# Designing a minibinder for a Fusarium stress responsive A B barrel domain

The target was a stress responsive A B barrel domain from Fusarium.

Target sequence: MSQPIYRVTLFKIPREEDQQKVLDIYNSMPPRVLKGRRPYVRLVTVGKPKPDQRAQGFTVAAVSRFDTPDDMAFYDNECPCHAELKTFAKSVHEGMVMVYFDNELLSI

Starting binder: LVEAYKAEERRILVQAQITVQRIFDTQDILKQVPGGSKRAARLERILDPLSDRLERLLEEPQRVKAKREAAEAALNQ

Structure prediction before any mutation:
Amino acid sequence: MSQPIYRVTLFKIPREEDQQKVLDIYNSMPPRVLKGRRPYVRLVTVGKPKPDQRAQGFTVAAVSRFDTPDDMAFYDNECPCHAELKTFAKSVHEGMVMVYFDNELLSI
Amino acid sequence: LVEAYKAEERRILVQAQITVQRIFDTQDILKQVPGGSKRAARLERILDPLSDRLERLLEEPQRVKAKREAAEAALNQ
Repeated sequence: MSQPIYRVTLFKIPREEDQQKVLDIYNSMPPRVLKGRRPYVRLVTVGKPKPDQRAQGFTVAAVSRFDTPDDMAFYDNECPCHAELKTFAKSVHEGMVMVYFDNELLSI
Repeated sequence: LVEAYKAEERRILVQAQITVQRIFDTQDILKQVPGGSKRAARLERILDPLSDRLERLLEEPQRVKAKREAAEAALNQ
């Protein structure tokens, strides 16, 4: 059984109203990101980075978790809810970072 | 009025998130129960009502959002 996939997405969105709209889209996502009738994105959380010079100008941060690579592929390629988010974010951001990774923390 | 609609929108979204978590919790239990068992069948039957509830909760935010936006427009006149 594969390890869960964690995904971190950061946006540089200069206008505060646009930042809030991205947050609103993310807040609506947990019940809307479905395969058929079932949710498939285990974790969706979002926030605005606190003031800190190490934040490097990023203004929205999101973390998500997928049980399988197929779930993340569906999120990227087939999910209408995520397509809506990507379209809006692309229209307002001046840069983004996305990384995804297996959890390497040793635990039981 | 606008604040009341915002509060209602938040309540609906919270209930939707709780419902999503209940679906995931049920699915996690199913992974640990022998396939074809009576317990597995009972757990699978719980998933349909949870999915029904999620669908209803998705329908309500659109109506509440429309009412909030109308109230906001009225305040700006």

All structures and all effects of sequence changes described here were computed, and none was measured.

## Round 1: P34G

P34G left predicted affinity essentially unchanged and was not kept. Neither the rigid proline nor the flexible glycine made lasting contact with the target from this binder loop.

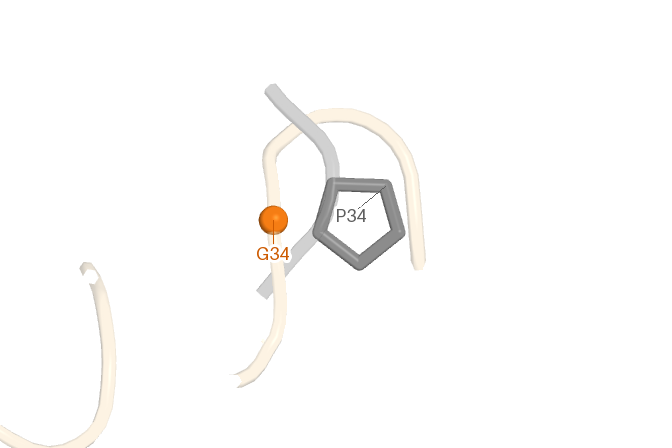
P34G, with no target residue near enough to draw; close-ups show old side chains in gray, new ones in orange and target residues in blue. Throughout, dashed lines are the polar contacts of just the one model drawn; the text goes by what most predictions agree on, which may be fewer bonds.

## Round 2: L58D

L58D was predicted to be advantageous and became the best design so far. In the binder's second helix, leucine had rested against target P31 and R32, while aspartate touched only P31. Binder V20 shifted from target P31 to P30. An acid might suit the nearby arginine, but no salt bridge appeared, so the contacts did not explain the gain.

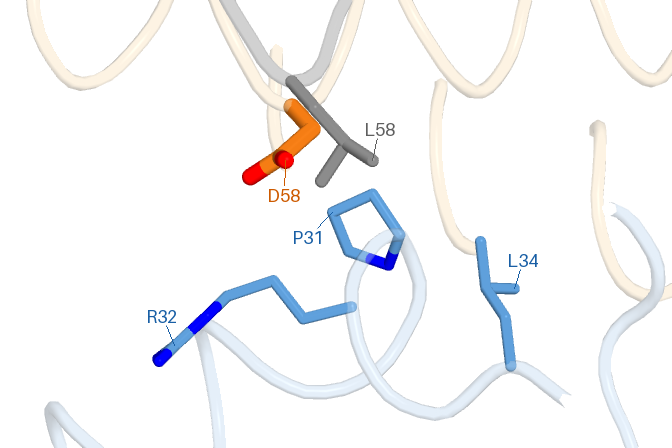
L58D beside target P31, R32 and L34.

## Round 3: A16I, Q17R and L75A

A16I, Q17R and L75A together were predicted to be tolerated, without benefit, and were dropped. In the first helix, isoleucine kept alanine's contact with target P31, while arginine gave up glutamine's contact with P30 and only grazed N27. Position 75 stayed off the interface. Binder D58 gained a salt bridge to target R32, to no net effect.

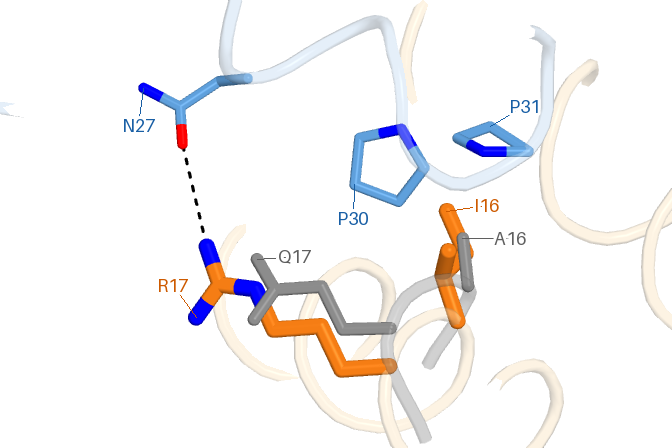
A16I and Q17R near target N27, P30 and P31.

## Round 4: L13W and F24E

With L13W and F24E, predicted affinity decreased sharply, and the variant was discarded. It could not be placed reliably on the target. Binder L13 had touched target N27, and F24 had covered P39, Y40, V41 and R42. Replacing that broad ring with a charge was a plausible cause, although the bulky tryptophan could also have interfered.

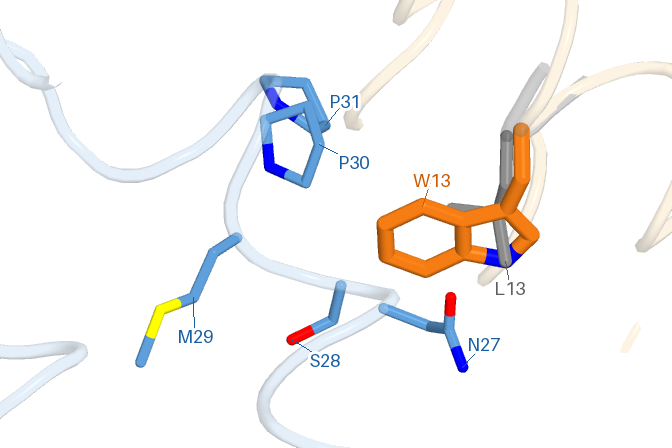
L13W, laid onto the earlier design's pose, near target N27, P30 and P31.

## Round 5: V20I, D48E and D58E

V20I, D48E and D58E made a poorer predicted binder and were set aside. Isoleucine met target P30 and P39 as valine had, and E58 reached R32 as well as P31. In the second helix, lengthening the acid at 48 moved its salt bridge from target R38 to R37. Binder S51 lost its hydrogen bond to the R37 backbone, suggesting a disturbed fit along this loop.

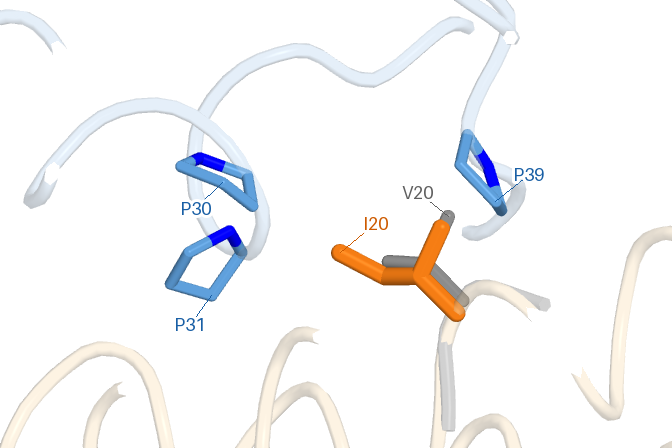
V20I beside target P30, P31 and P39.

## Round 6: F24A and D48W

The predicted effect of F24A with D48W was strongly negative, and neither was retained. No dependable binding arrangement emerged. Alanine removed the ring that had lain across target P39 through R42, and tryptophan removed the charge paired with R38. Either loss could have been responsible.

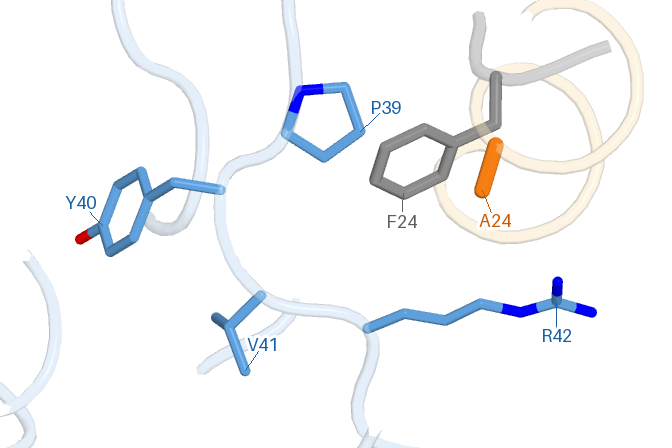
F24A with target P39, Y40, V41 and R42.

## Round 7: L1S, Q17R and Q27M

L1S, Q17R and Q27M increased predicted affinity, giving a new best design so far. Position 1 remained away from the target, and arginine preserved glutamine's contact with target P30. In the first helix, Q27 had only brushed target R38, whereas methionine settled against it. A flexible nonpolar side chain can lie along an arginine's hydrocarbon stem, which may have helped, but M27 was never tested alone.

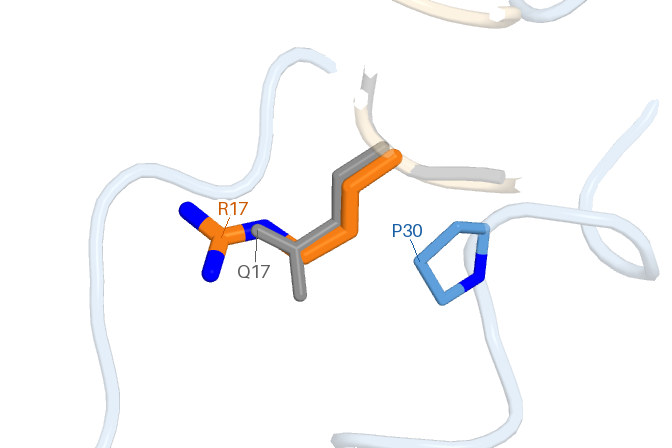
Q17R beside target P30.

## Round 8: A16D, S51E and D58E

The variant with A16D, S51E and D58E was expected to be a weaker binder and was not kept. Serine 51, in the second helix, had hydrogen-bonded to target R38 and the backbone of R37. Glutamate exchanged those bonds for salt bridges to both arginines. Binder D48 gained bonds to target R37, and E58 traded target P31 for a salt bridge to R32.

However, D16 put a charge against the nonpolar ring of target P31, binder L13 lost that proline, and binder L47 lost target R38. The added charge pairs apparently did not compensate.

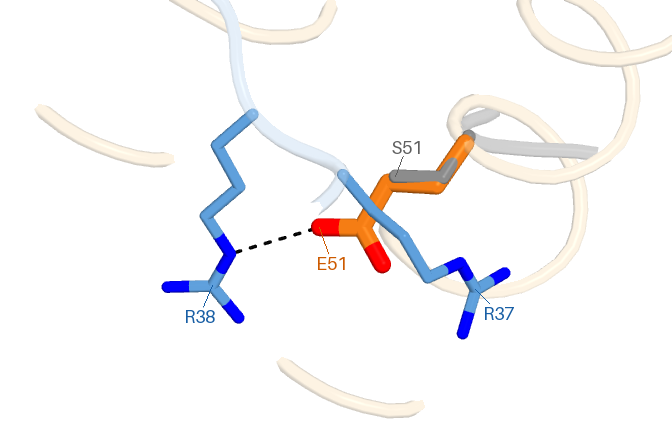
S51E with target R37 and R38.

## Round 9: L13Q and P49A

L13Q with P49A gave a better predicted binder, which became the best design so far. In the first helix, leucine had by now been touching target P31, and glutamine instead met N27, a suitably polar neighbor. Binder L47 lost contact with target R38. Position 49 made no lasting target contact, but replacing proline with alanine may have steadied the second helix. The two contributions could not be separated.

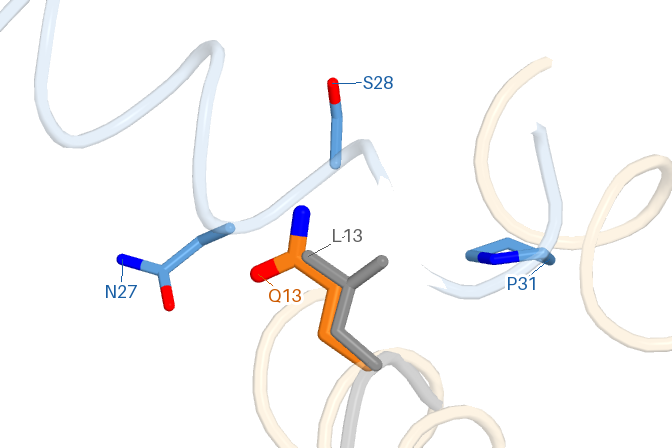
L13Q near target N27, S28 and P31.

## Round 10: A16P, D28E and L54A

A16P, D28E and L54A were predicted to be severely damaging and were abandoned. Proline still touched target P31 but may have distorted the first helix. E28 kept aspartate's salt bridge to target R42 while approaching the like-charged D67. In the second helix, alanine scarcely reached target P31, which L54 had covered. New contacts, including a hydrogen bond from binder R17 to target N27, did not offset the damage.

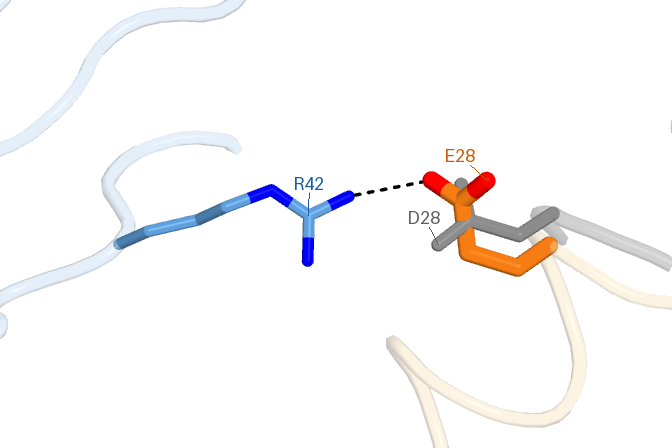
D28E beside target R42.

## Round 11: A16Y, F24Y and L54I

Predicted affinity fell steeply with A16Y, F24Y and L54I, so none was carried forward. Y16 stayed against target P31. Y24 retained phenylalanine's contacts and added hydrogen bonds to the backbone of target P39 through R42, though burying a hydroxyl can cost more than such bonds repay. I54 made only glancing contact with target P31, and binder Q13 lost target N27, both as in round 10. The shared losses hinted that leucine's shape mattered at 54, without proving it.

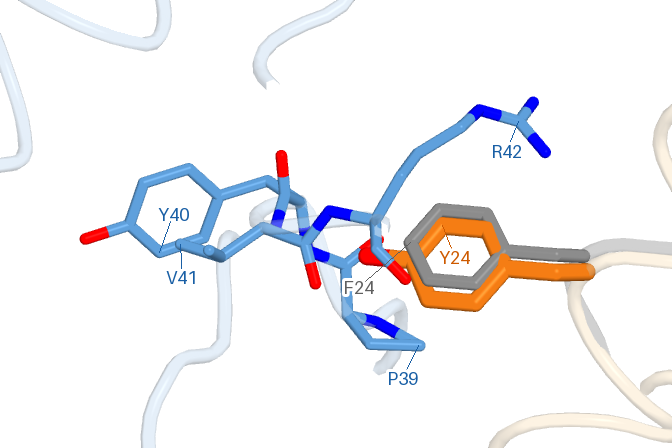
F24Y with target P39, Y40, V41 and R42.

## Round 12: R17L and D52L

R17L and D52L had a negative predicted effect and were dropped. Leucine 17 touched target P30 as arginine had. In the second helix, L52 could not replace aspartate's salt bridge and hardly met target R37, which was the likelier cost. At target R38, binder M27 lost contact and binder L47 regained it.

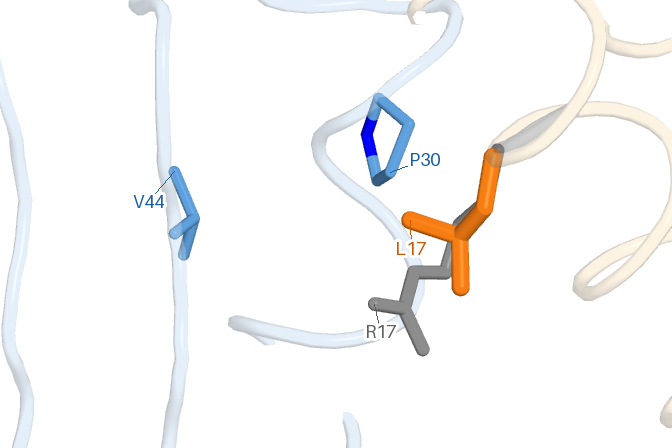
R17L near target P30 and V44.

## Round 13: K38E

K38E was predicted to be neutral and was not adopted. Neither residue engaged the target from this second-helix position, so a charge reversal favoring the target's arginines probably had no partner within reach.

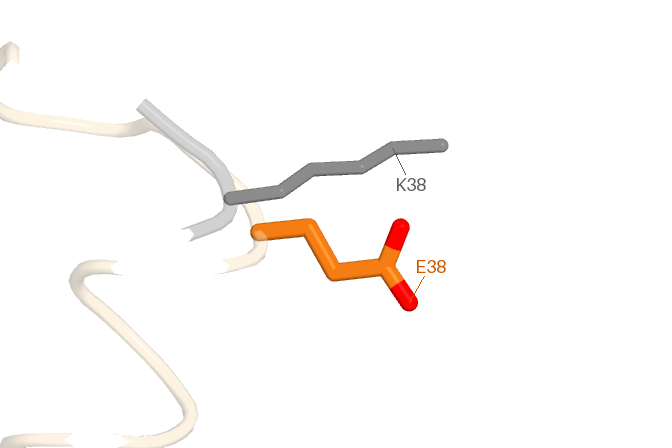
K38E, with no target residue near enough to draw.

## Round 14: A16I

On its own, A16I was predicted to be tolerated, leaving the best design so far in place. Isoleucine touched target P31, as alanine had. Binder L47 gained contact with target R38, and binder D58 formed a salt bridge to target R32. Binder Q13 and V20 lost target N27 and P30, respectively, so gains and losses may have cancelled.

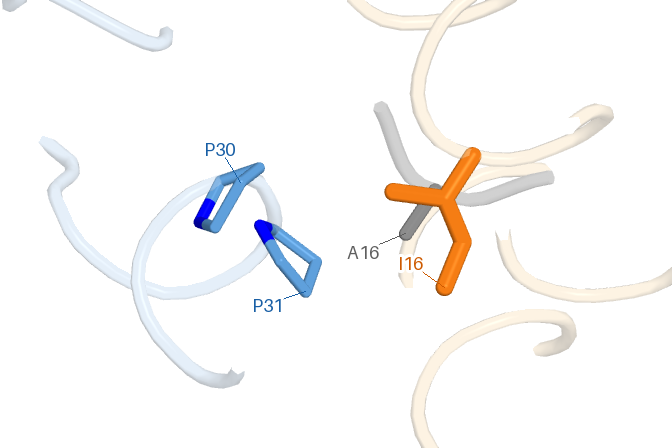
A16I beside target P30 and P31.

## Round 15: V14I

V14I made no appreciable difference to predicted affinity and was left out. This first-helix position had no persistent target contact with either side chain.

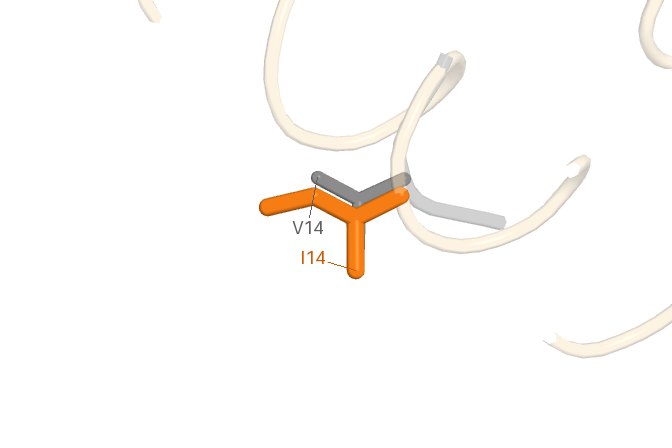
V14I, with no target residue near enough to draw.

## Round 16: A16I, D58Y and P61F

With A16I, D58Y and P61F, the design was expected to be a stronger binder, and all were kept. Isoleucine now reached target P30 as well as P31, although binder Q13 lost target N27. Tyrosine extended aspartate's contact with target P31 to R32, and an aromatic face suits both proline and arginine. F61 stayed off the interface, but removing another proline may have helped the second helix. A16I alone had been neutral, so the gain probably required at least one of the other changes.

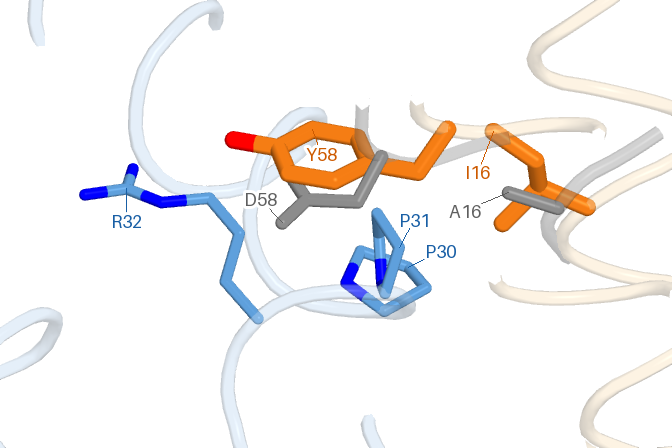
A16I and D58Y with target P30, P31 and R32.

## The final design

The round 16 design was the best overall and a far better predicted binder than the start, with a confidently modelled interface. It carried L1S, L13Q, A16I, Q17R, Q27M, P49A, L58Y and P61F.

Final binder: SVEAYKAEERRIQVQIRITVQRIFDTMDILKQVPGGSKRAARLERILDALSDRLERLYEEFQRVKAKREAAEAALNQ

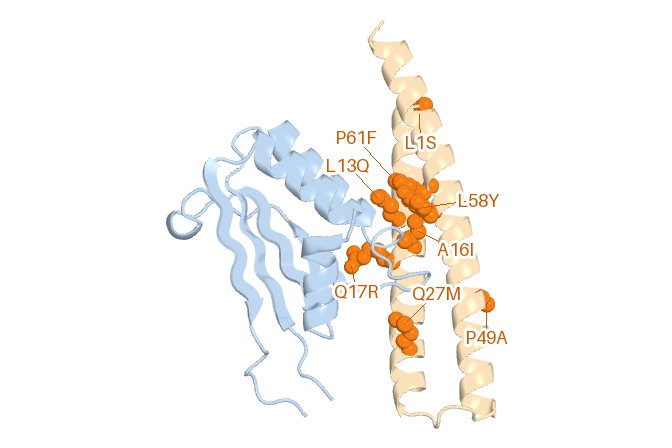
The final complex, with the target in pale blue, the binder in pale orange and side chains that differ from the start as orange spheres.

## What this target wants from a binder

The predictions favored mostly nonpolar cover for the target's prolines. Binder I16, R17, V20, L54 and Y58 surrounded target P30 and P31, while V20 and I23 met P39. Phenylalanine at binder 24 spanned target P39 through R42. Every variant replacing F24 or L54 was a much poorer predicted binder, although each carried other changes.

Around the target's arginines, the predictions favored acids alongside a small hydrogen-bonding residue. Binder E44, D48, D52 and E55 paired with target R37 or R38, and S51 bonded to R38 and the R37 backbone. Binder M27 lay against target R38, and binder D28 paired with target R42. Binder K31 bridged to target D67 despite sitting near the like-charged R42.

The predictions argued against lengthening the acids at binder 28 and 48, removing those at 48 and 52, enlarging S51, or putting aspartate or proline at 16, though these were tested only in combinations. Both variants that removed a proline from the second helix improved in prediction, whereas lone changes away from the interface did little. Extra salt bridges and hydrogen bonds did not by themselves make a better predicted binder.